Designing a minibinder for the GIY-YIG domain of UvrC

The target is the GIY-YIG domain of UvrABC system protein C from Salinispora tropica: ESPGVYRFRDGTGRVIYVGKARNLRNRLNSYFADPVNLHQRTRQMVFTAESVDWISVATEVEALQQEFTEIKQYDPRFNV

The starting design is a minibinder of 94 residues: MPNYFDTDFSDWSLPELRKAAAQIEKAFLDEAIKLSEANGKNRINRDIFRALRDSFRDLSAALEAGDAARAIAIMRKALEGLRRLKEQRRRVLQ

Structure prediction before any mutation:
């Protein structure tokens, strides 16, 4: 169980989605858990992505703060 | 994950194929993350991630269309990829 922040990137390397998780492995698995049962916006994001990278942080509070900062910094097209 | 490496899917129903496909995709992602960690990386290699994304997208389309033969072909290709990832990780851990 490892809190952290993850980034999906498109083919140009641009960050298209930032998320946080209490458990990075479980969260990333959820995006690929059922090929026929994804919300349309999530499916569009996953099908656009060409890479994923992440950082582990010490606490959930740090993950929340990092996520907020990165959304502001990258303005990812699939975040609200 | 059941031993799908030795499984003949040719008489499986679409619900059975959907369940197996989900298990194969999860195993592929799990192995890709483990390989990244074994290499000291906080990212999945771009070629490996693209293979996972393409497999997932193509399985989604095949299963939604009811195309069992295509779903089986994609599943077999994903299983071959999974075997290669497991071998790569074993080599890194030597």
């Amino acid at each position: 169980e490892s809190p952290g922040v993850y980034r999906f990137r498109d083919g140009t390397g641009r960050v298209i989605y930032v998320g946080k998780a209490r458990n990075l492995r479980n969260r990333l698995n959820s995006y690929f858990a059922d090929p026929v049962n994804l919300h349309q916006r999530t499916r569009q994001m996953v099908f656009t992505a060409e890479s994923v990278d992440w950082i582990s942080v010490a606490t959930e509070v740090e993950a929340l703060q990092q996520e907020f900062t990165e959304i502001k910094q990258y303005d990812p097209r699939f975040n609200v | 994950m059941p031993n799908y490496f030795d499984t003949d899917f040719s008489d499986w129903s679409l619900p059975e194929l959907r369940k197996a496909a989900a298990q194969i995709e999860k195993a592929f992602l799990d192995e890709a993350i483990k390989l990244s960690e074994a290499n000291g990386k906080n990212r999945i290699n771009r070629d490996i991630f693209r293979a996972l994304r393409d497999s997932f997208r193509d399985l989604s389309a095949a299963l939604e269309a009811g195309d069992a033969a295509r779903a089986i072909a994609i599943m077999r290709k994903a299983l071959e990829g999974l075997r290669r990832l497991k071998e790569q990780r074993r080599r890194v851990l030597q």

The site spans helices, a loop and a strand edge of the target. The binder's first helix lies along target Arg25, Leu28 and Asn29. A binder loop then pairs, backbone to backbone, with target Val52 and Trp54. The binder's second helix covers a largely nonpolar surface that includes target Phe8, Phe32, Val46 and Phe47, and continues to Pro35 and Val36 in the target's loop.

Every structure and outcome here reflects how a computational model sees the interface, and none comes from an experiment. Each mutant is made from, and compared with, the current lead, which at first is the starting design.

Mutant 1. Arg18Glu and Ala22Leu, both in the binder's first helix, reduce predicted binding. Arg18 forms a salt bridge with target Asp34 and rests against Val36, whereas glutamate finds no stable partner. Leu22 reaches target Ala33, Asp34 and Pro35, a stretch that alanine only grazes. The added packing may be too little to pay for turning an attraction to Asp34 into a possible repulsion, although the two replacements are not tested apart. The starting design remains the lead.

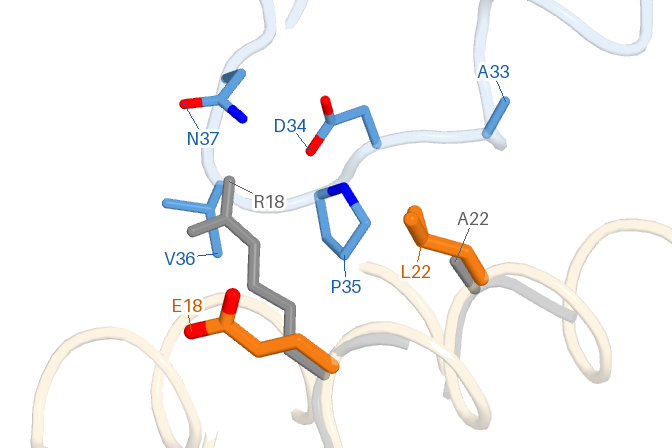
Arg18Glu and Ala22Leu beside target residues Ala33 to Asn37, with old side chains in gray, new ones in orange and the target's residues in blue. Throughout, dashed lines are the polar contacts of just the one model drawn; some don't hold up in repeat predictions, and the text doesn't count them.

Mutant 2. With Lys26Met and Asn42Thr, predicted binding is slightly improved. In the first helix, Met26 keeps lysine's contact with target Asn29 and extends to Ala33. In the binder loop, Thr42 preserves the backbone pairing and packing with target Trp54 and adds a hydrogen bond to that residue's backbone. Either the extra nonpolar contact or a better secured loop could account for the small gain. Both replacements are carried forward.

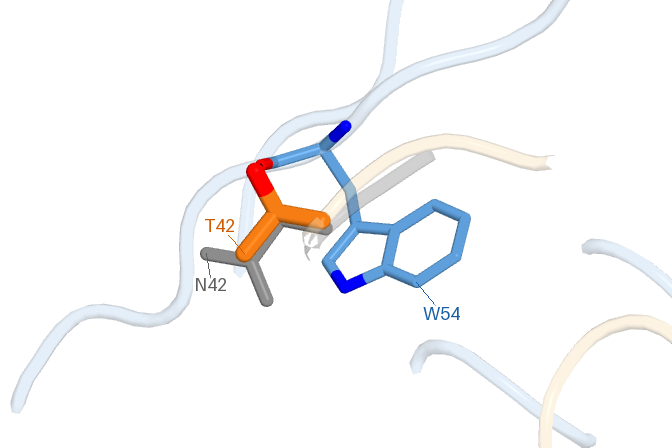
Asn42Thr next to target Trp54.

Mutant 3. Thr42Phe with Leu63Val gives lower predicted affinity. Phe42 still pairs with target Trp54 through its backbone, but it has no hydroxyl, and threonine's extra hydrogen bond disappears. In the second helix, Leu63 lies against target Pro35 and Val36, while the shorter valine hardly reaches Val36. Binder Ser60 also loses its hydrogen bond to the backbone of target Pro35. The interface seems to loosen in two places, and neither replacement is kept.

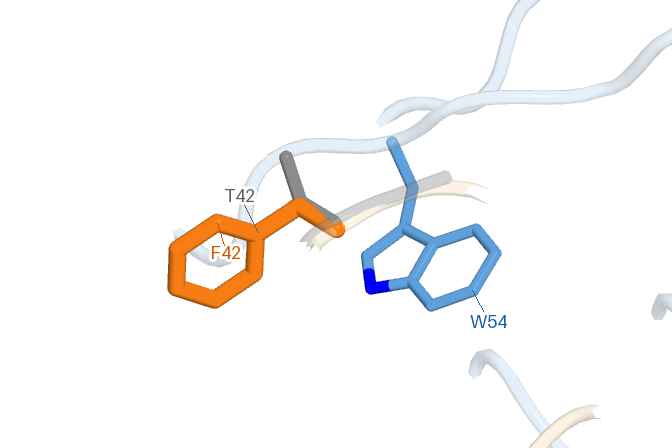
Thr42Phe next to target Trp54.

Mutant 4. Phe49Gly and Arg57Leu, in the second helix, greatly reduce predicted binding. The ring of binder Phe49 sits among target Phe8, Phe32 and the stretch from Ala49 to Val52. Glycine leaves that space empty and merely brushes target Glu50, and its flexibility may also weaken the helix. Leu57 retains arginine's contact with target Phe47 and adds Val46, so the missing ring is the likelier cause, though it is not isolated here. The current lead stands.

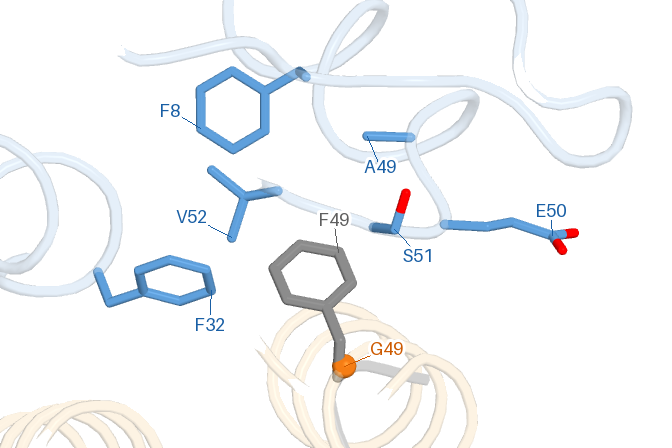
Phe49Gly among target Phe8, Phe32 and Ala49 to Val52.

Mutant 5. For Ile33Tyr with Leu63Phe, predicted affinity is higher. Binder Ile33 touches target Leu28 and Trp54, and the larger tyrosine keeps both while reaching Leu24 and Arg25. An aromatic ring plausibly suits this broad space between the target's helix and strand. Phe63 stays on target Val36 but gives up leucine's contact with Pro35. The contacts point toward Tyr33, but the gain belongs to the pair, and both enter the current lead.

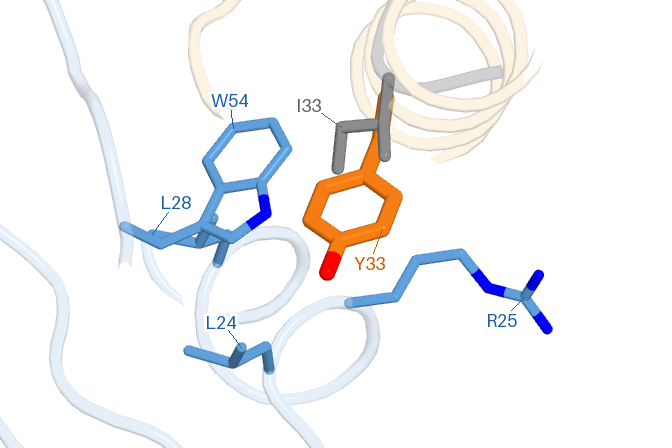
Ile33Tyr with target Leu24, Arg25, Leu28 and Trp54.

Mutant 6. Met26Gln and Ile44Val leave predicted binding essentially unchanged. Where Met26 touches target Ala33, glutamine also meets Phe32 and forms hydrogen bonds with Asn29. However, binder Asp30 loses its own hydrogen bonds to that asparagine, so one polar partner may simply displace another. In the loop, Val44 keeps isoleucine's backbone pairing with target Val52 and its packing against Val52 and Trp54. Neither replacement is adopted.

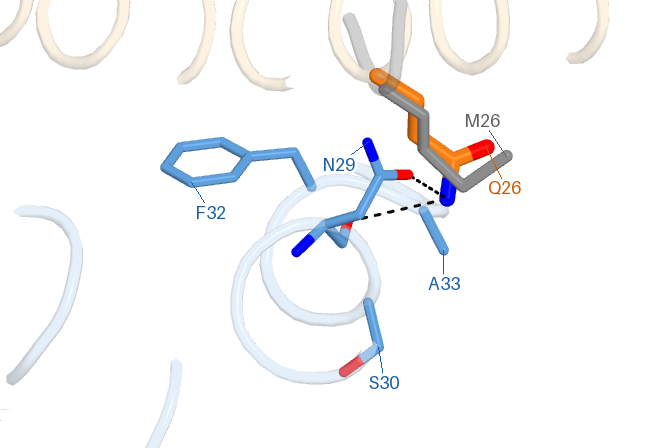
Met26Gln near target Asn29, Ser30, Phe32 and Ala33.

Mutant 7. When Phe49Tyr accompanies Phe56Leu, predicted binding is reduced. Tyr49 retains the old ring's neighbours and adds a hydrogen bond to the backbone of target Val46, although a hydroxyl in a nonpolar hollow may carry a cost for shedding water. Binder Phe56, also in the second helix, spans target Phe32, Asp34, Pro35, Leu38, Val46 and Phe47. Leucine reaches only Phe32, Pro35 and Phe47, suggesting that it underfills the space. The lead keeps both phenylalanines.

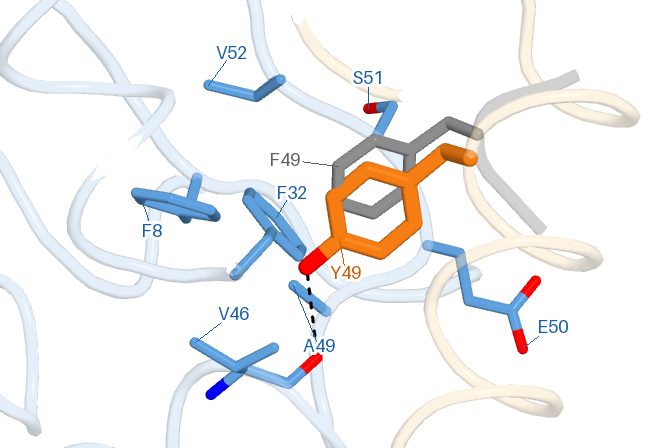
Phe49Tyr among target Phe8, Phe32, Val46 and Ala49 to Val52.

Mutant 8. Phe49Asp together with Ser60Gln makes predicted affinity far lower. In the lead, Phe49 occupies the hollow by target Phe8 and Phe32, and Ser60 forms a hydrogen bond to the backbone of target Pro35. The mutant cannot be placed reliably on the target, so there are no new contacts to interpret. Burying a carboxylate among aromatic rings would probably be costly, and the longer glutamine may add to the trouble. Both replacements are discarded.

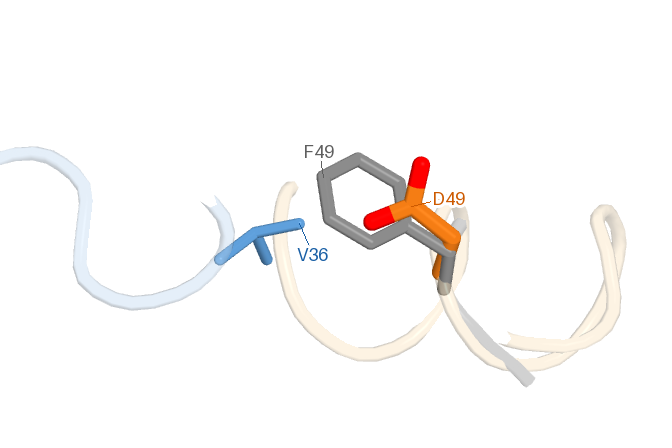
Phe49Asp with target Val36, shown with the old binder superimposed on the new pose.

Mutant 9. Met26Lys, a return to the starting residue, is paired with Phe56Leu, and predicted binding is reduced. Lys26 keeps the contact with target Ala33 and adds Asn29, so it shows no obvious packing defect. Leu56 again falls short of target Asp34, Leu38 and Val46, and the salt bridge from binder Arg18 to target Asp34 is lost. The resemblance to mutant 7 casts suspicion on leucine, though lysine could contribute. The current lead is retained.

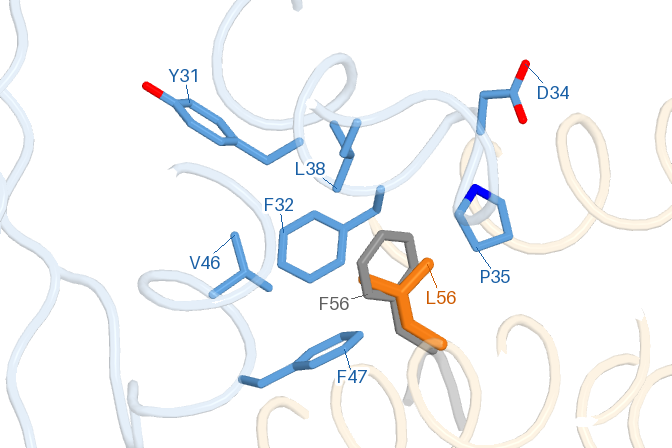
Phe56Leu with target Tyr31, Phe32, Asp34, Pro35, Leu38, Val46 and Phe47.

Mutant 10. Thr42Asn, another return to a starting residue, combines with Phe56Leu to give lower predicted affinity. Asn42 maintains the backbone pairing with target Trp54 and trades threonine's extra hydrogen bond for a different one to the same residue. Leu56 now touches only target Phe32 and Pro35. Phe56Leu is never tested alone, but a decline with three different partners suggests that this surface needs the broad aromatic ring. Nothing is carried forward.

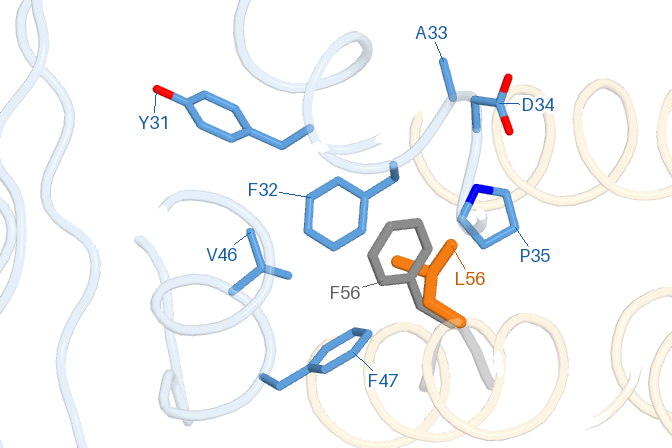
Phe56Leu with target Tyr31 to Pro35, Val46 and Phe47.

Mutant 11. After Met26Thr and Arg57Val, predicted binding is about the same. Thr26 leans on target Asn29 in place of Ala33, and Val57 lies against target Phe47 as arginine does. Binder Arg18 loses its salt bridge to target Asp34, while binder Ser60 gains a hydrogen bond to target Arg43. Both replaced positions appear tolerant, unless opposing effects cancel. The lead stays as it is.

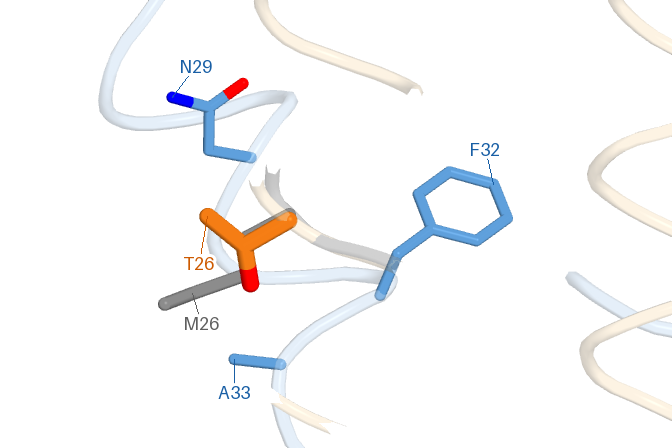
Met26Thr near target Asn29, Phe32 and Ala33.

Mutant 12. Tyr33Met and Lys34Leu, neighbours in the first helix, leave predicted affinity roughly level. Methionine loses tyrosine's contact with target Leu24 but still reaches Arg25, Leu28 and Trp54, so a long flexible side chain may do much of the ring's work. Binder Lys34 lies against the similarly charged target Arg25, and leucine removes both the possible repulsion and the contact. Small gains and losses may balance, and the lead keeps Tyr33 and Lys34.

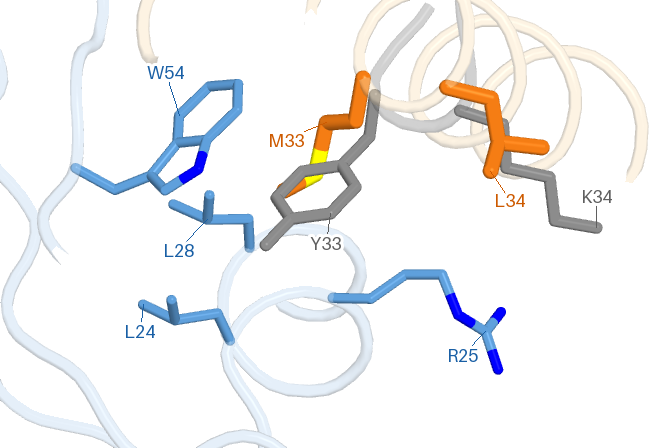
Tyr33Met and Lys34Leu with target Leu24, Arg25, Leu28 and Trp54.

Mutant 13. Leu29Met with Glu64Arg slightly improves predicted binding. In the first helix, Met29 meets the same target residues as leucine: Leu28, Asn29 and Phe32. In the second, Arg64 gives up glutamate's salt bridge with target Arg43 and forms a hydrogen bond to the backbone of Val36. That leaves two positive charges close together, so the contacts do not readily explain the gain. Both replacements join the current lead.

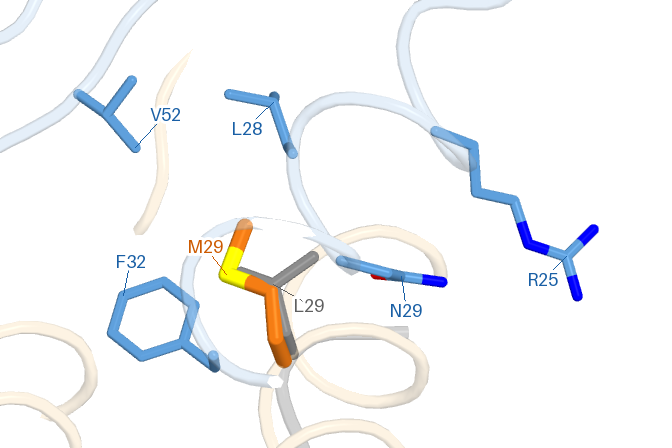
Leu29Met with target Arg25, Leu28, Asn29, Phe32 and Val52.

Mutant 14. With Arg50Tyr and Arg57Phe in the second helix, predicted binding is effectively unchanged. Tyr50 exchanges a salt bridge with target Glu50 for a hydrogen bond. Phe57 spreads beyond arginine's contact with target Phe47 to Arg43 and Val46. Meanwhile binder Phe49 loses target Phe32, binder Phe56 loses target Val46, and binder Arg53 loses its salt bridge to target Glu50. New packing at the rim may come at the expense of the centre, and neither replacement is kept.

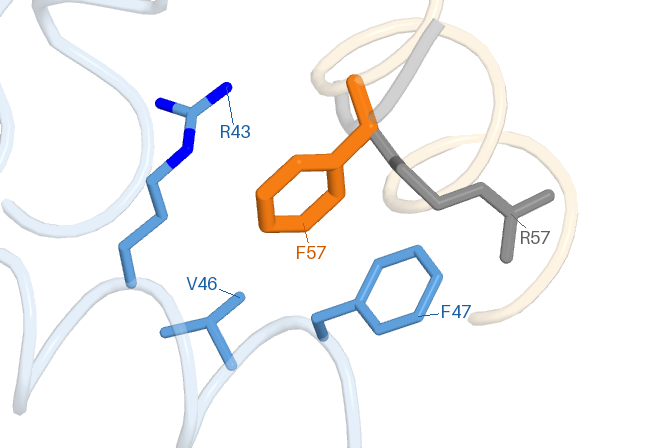
Arg57Phe beside target Arg43, Val46 and Phe47.

The best design overall is mutant 13, whose predicted affinity is far higher than that of the starting design. It carries Lys26Met, Leu29Met, Ile33Tyr, Asn42Thr, Leu63Phe and Glu64Arg, and its interface is modelled with confidence.

Its sequence is: MPNYFDTDFSDWSLPELRKAAAQIEMAFMDEAYKLSEANGKTRINRDIFRALRDSFRDLSAAFRAGDAARAIAIMRKALEGLRRLKEQRRRVLQ

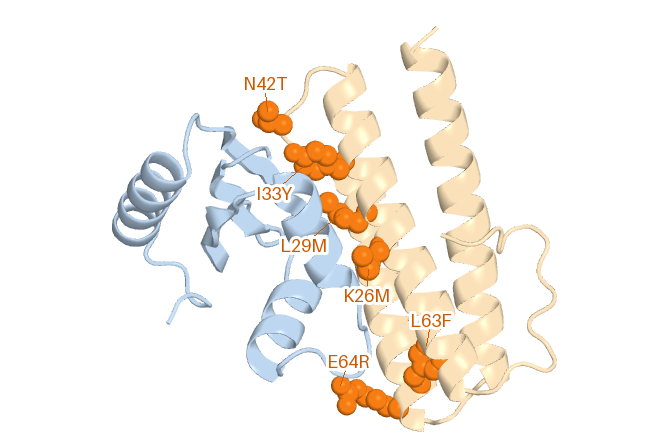
The whole final complex, with the target in pale blue, the binder in pale orange and the side chains that differ from the start as orange spheres.

Against this target, the predictions favor a core of phenylalanines at binder positions 49 and 56. The first fills the hollow by target Phe8, Phe32 and Val52, and the second spans the surface from Phe32 and Pro35 to Val46 and Phe47. Beside this core, binder positions 42 and 44 pair with the target strand, with threonine favored at 42 and isoleucine or valine apparently acceptable at 44.

They also favor a large side chain at binder position 33, tyrosine or perhaps methionine, reaching from target Arg25 and Leu28 to Trp54, and a bulky nonpolar one at binder position 63 against target Val36. Binder Met29 and Arg64 bring a slight predicted benefit together, while positions 26 and 57 accept varied chemistry.

Because all replacements come in pairs, these preferences are inferences. The predictions argue most strongly against glycine or aspartate at binder position 49, and most repeatedly against leucine at 56. More tentatively, they disfavor phenylalanine at 42, valine at 63, and glutamate in place of the Arg18 that faces target Asp34.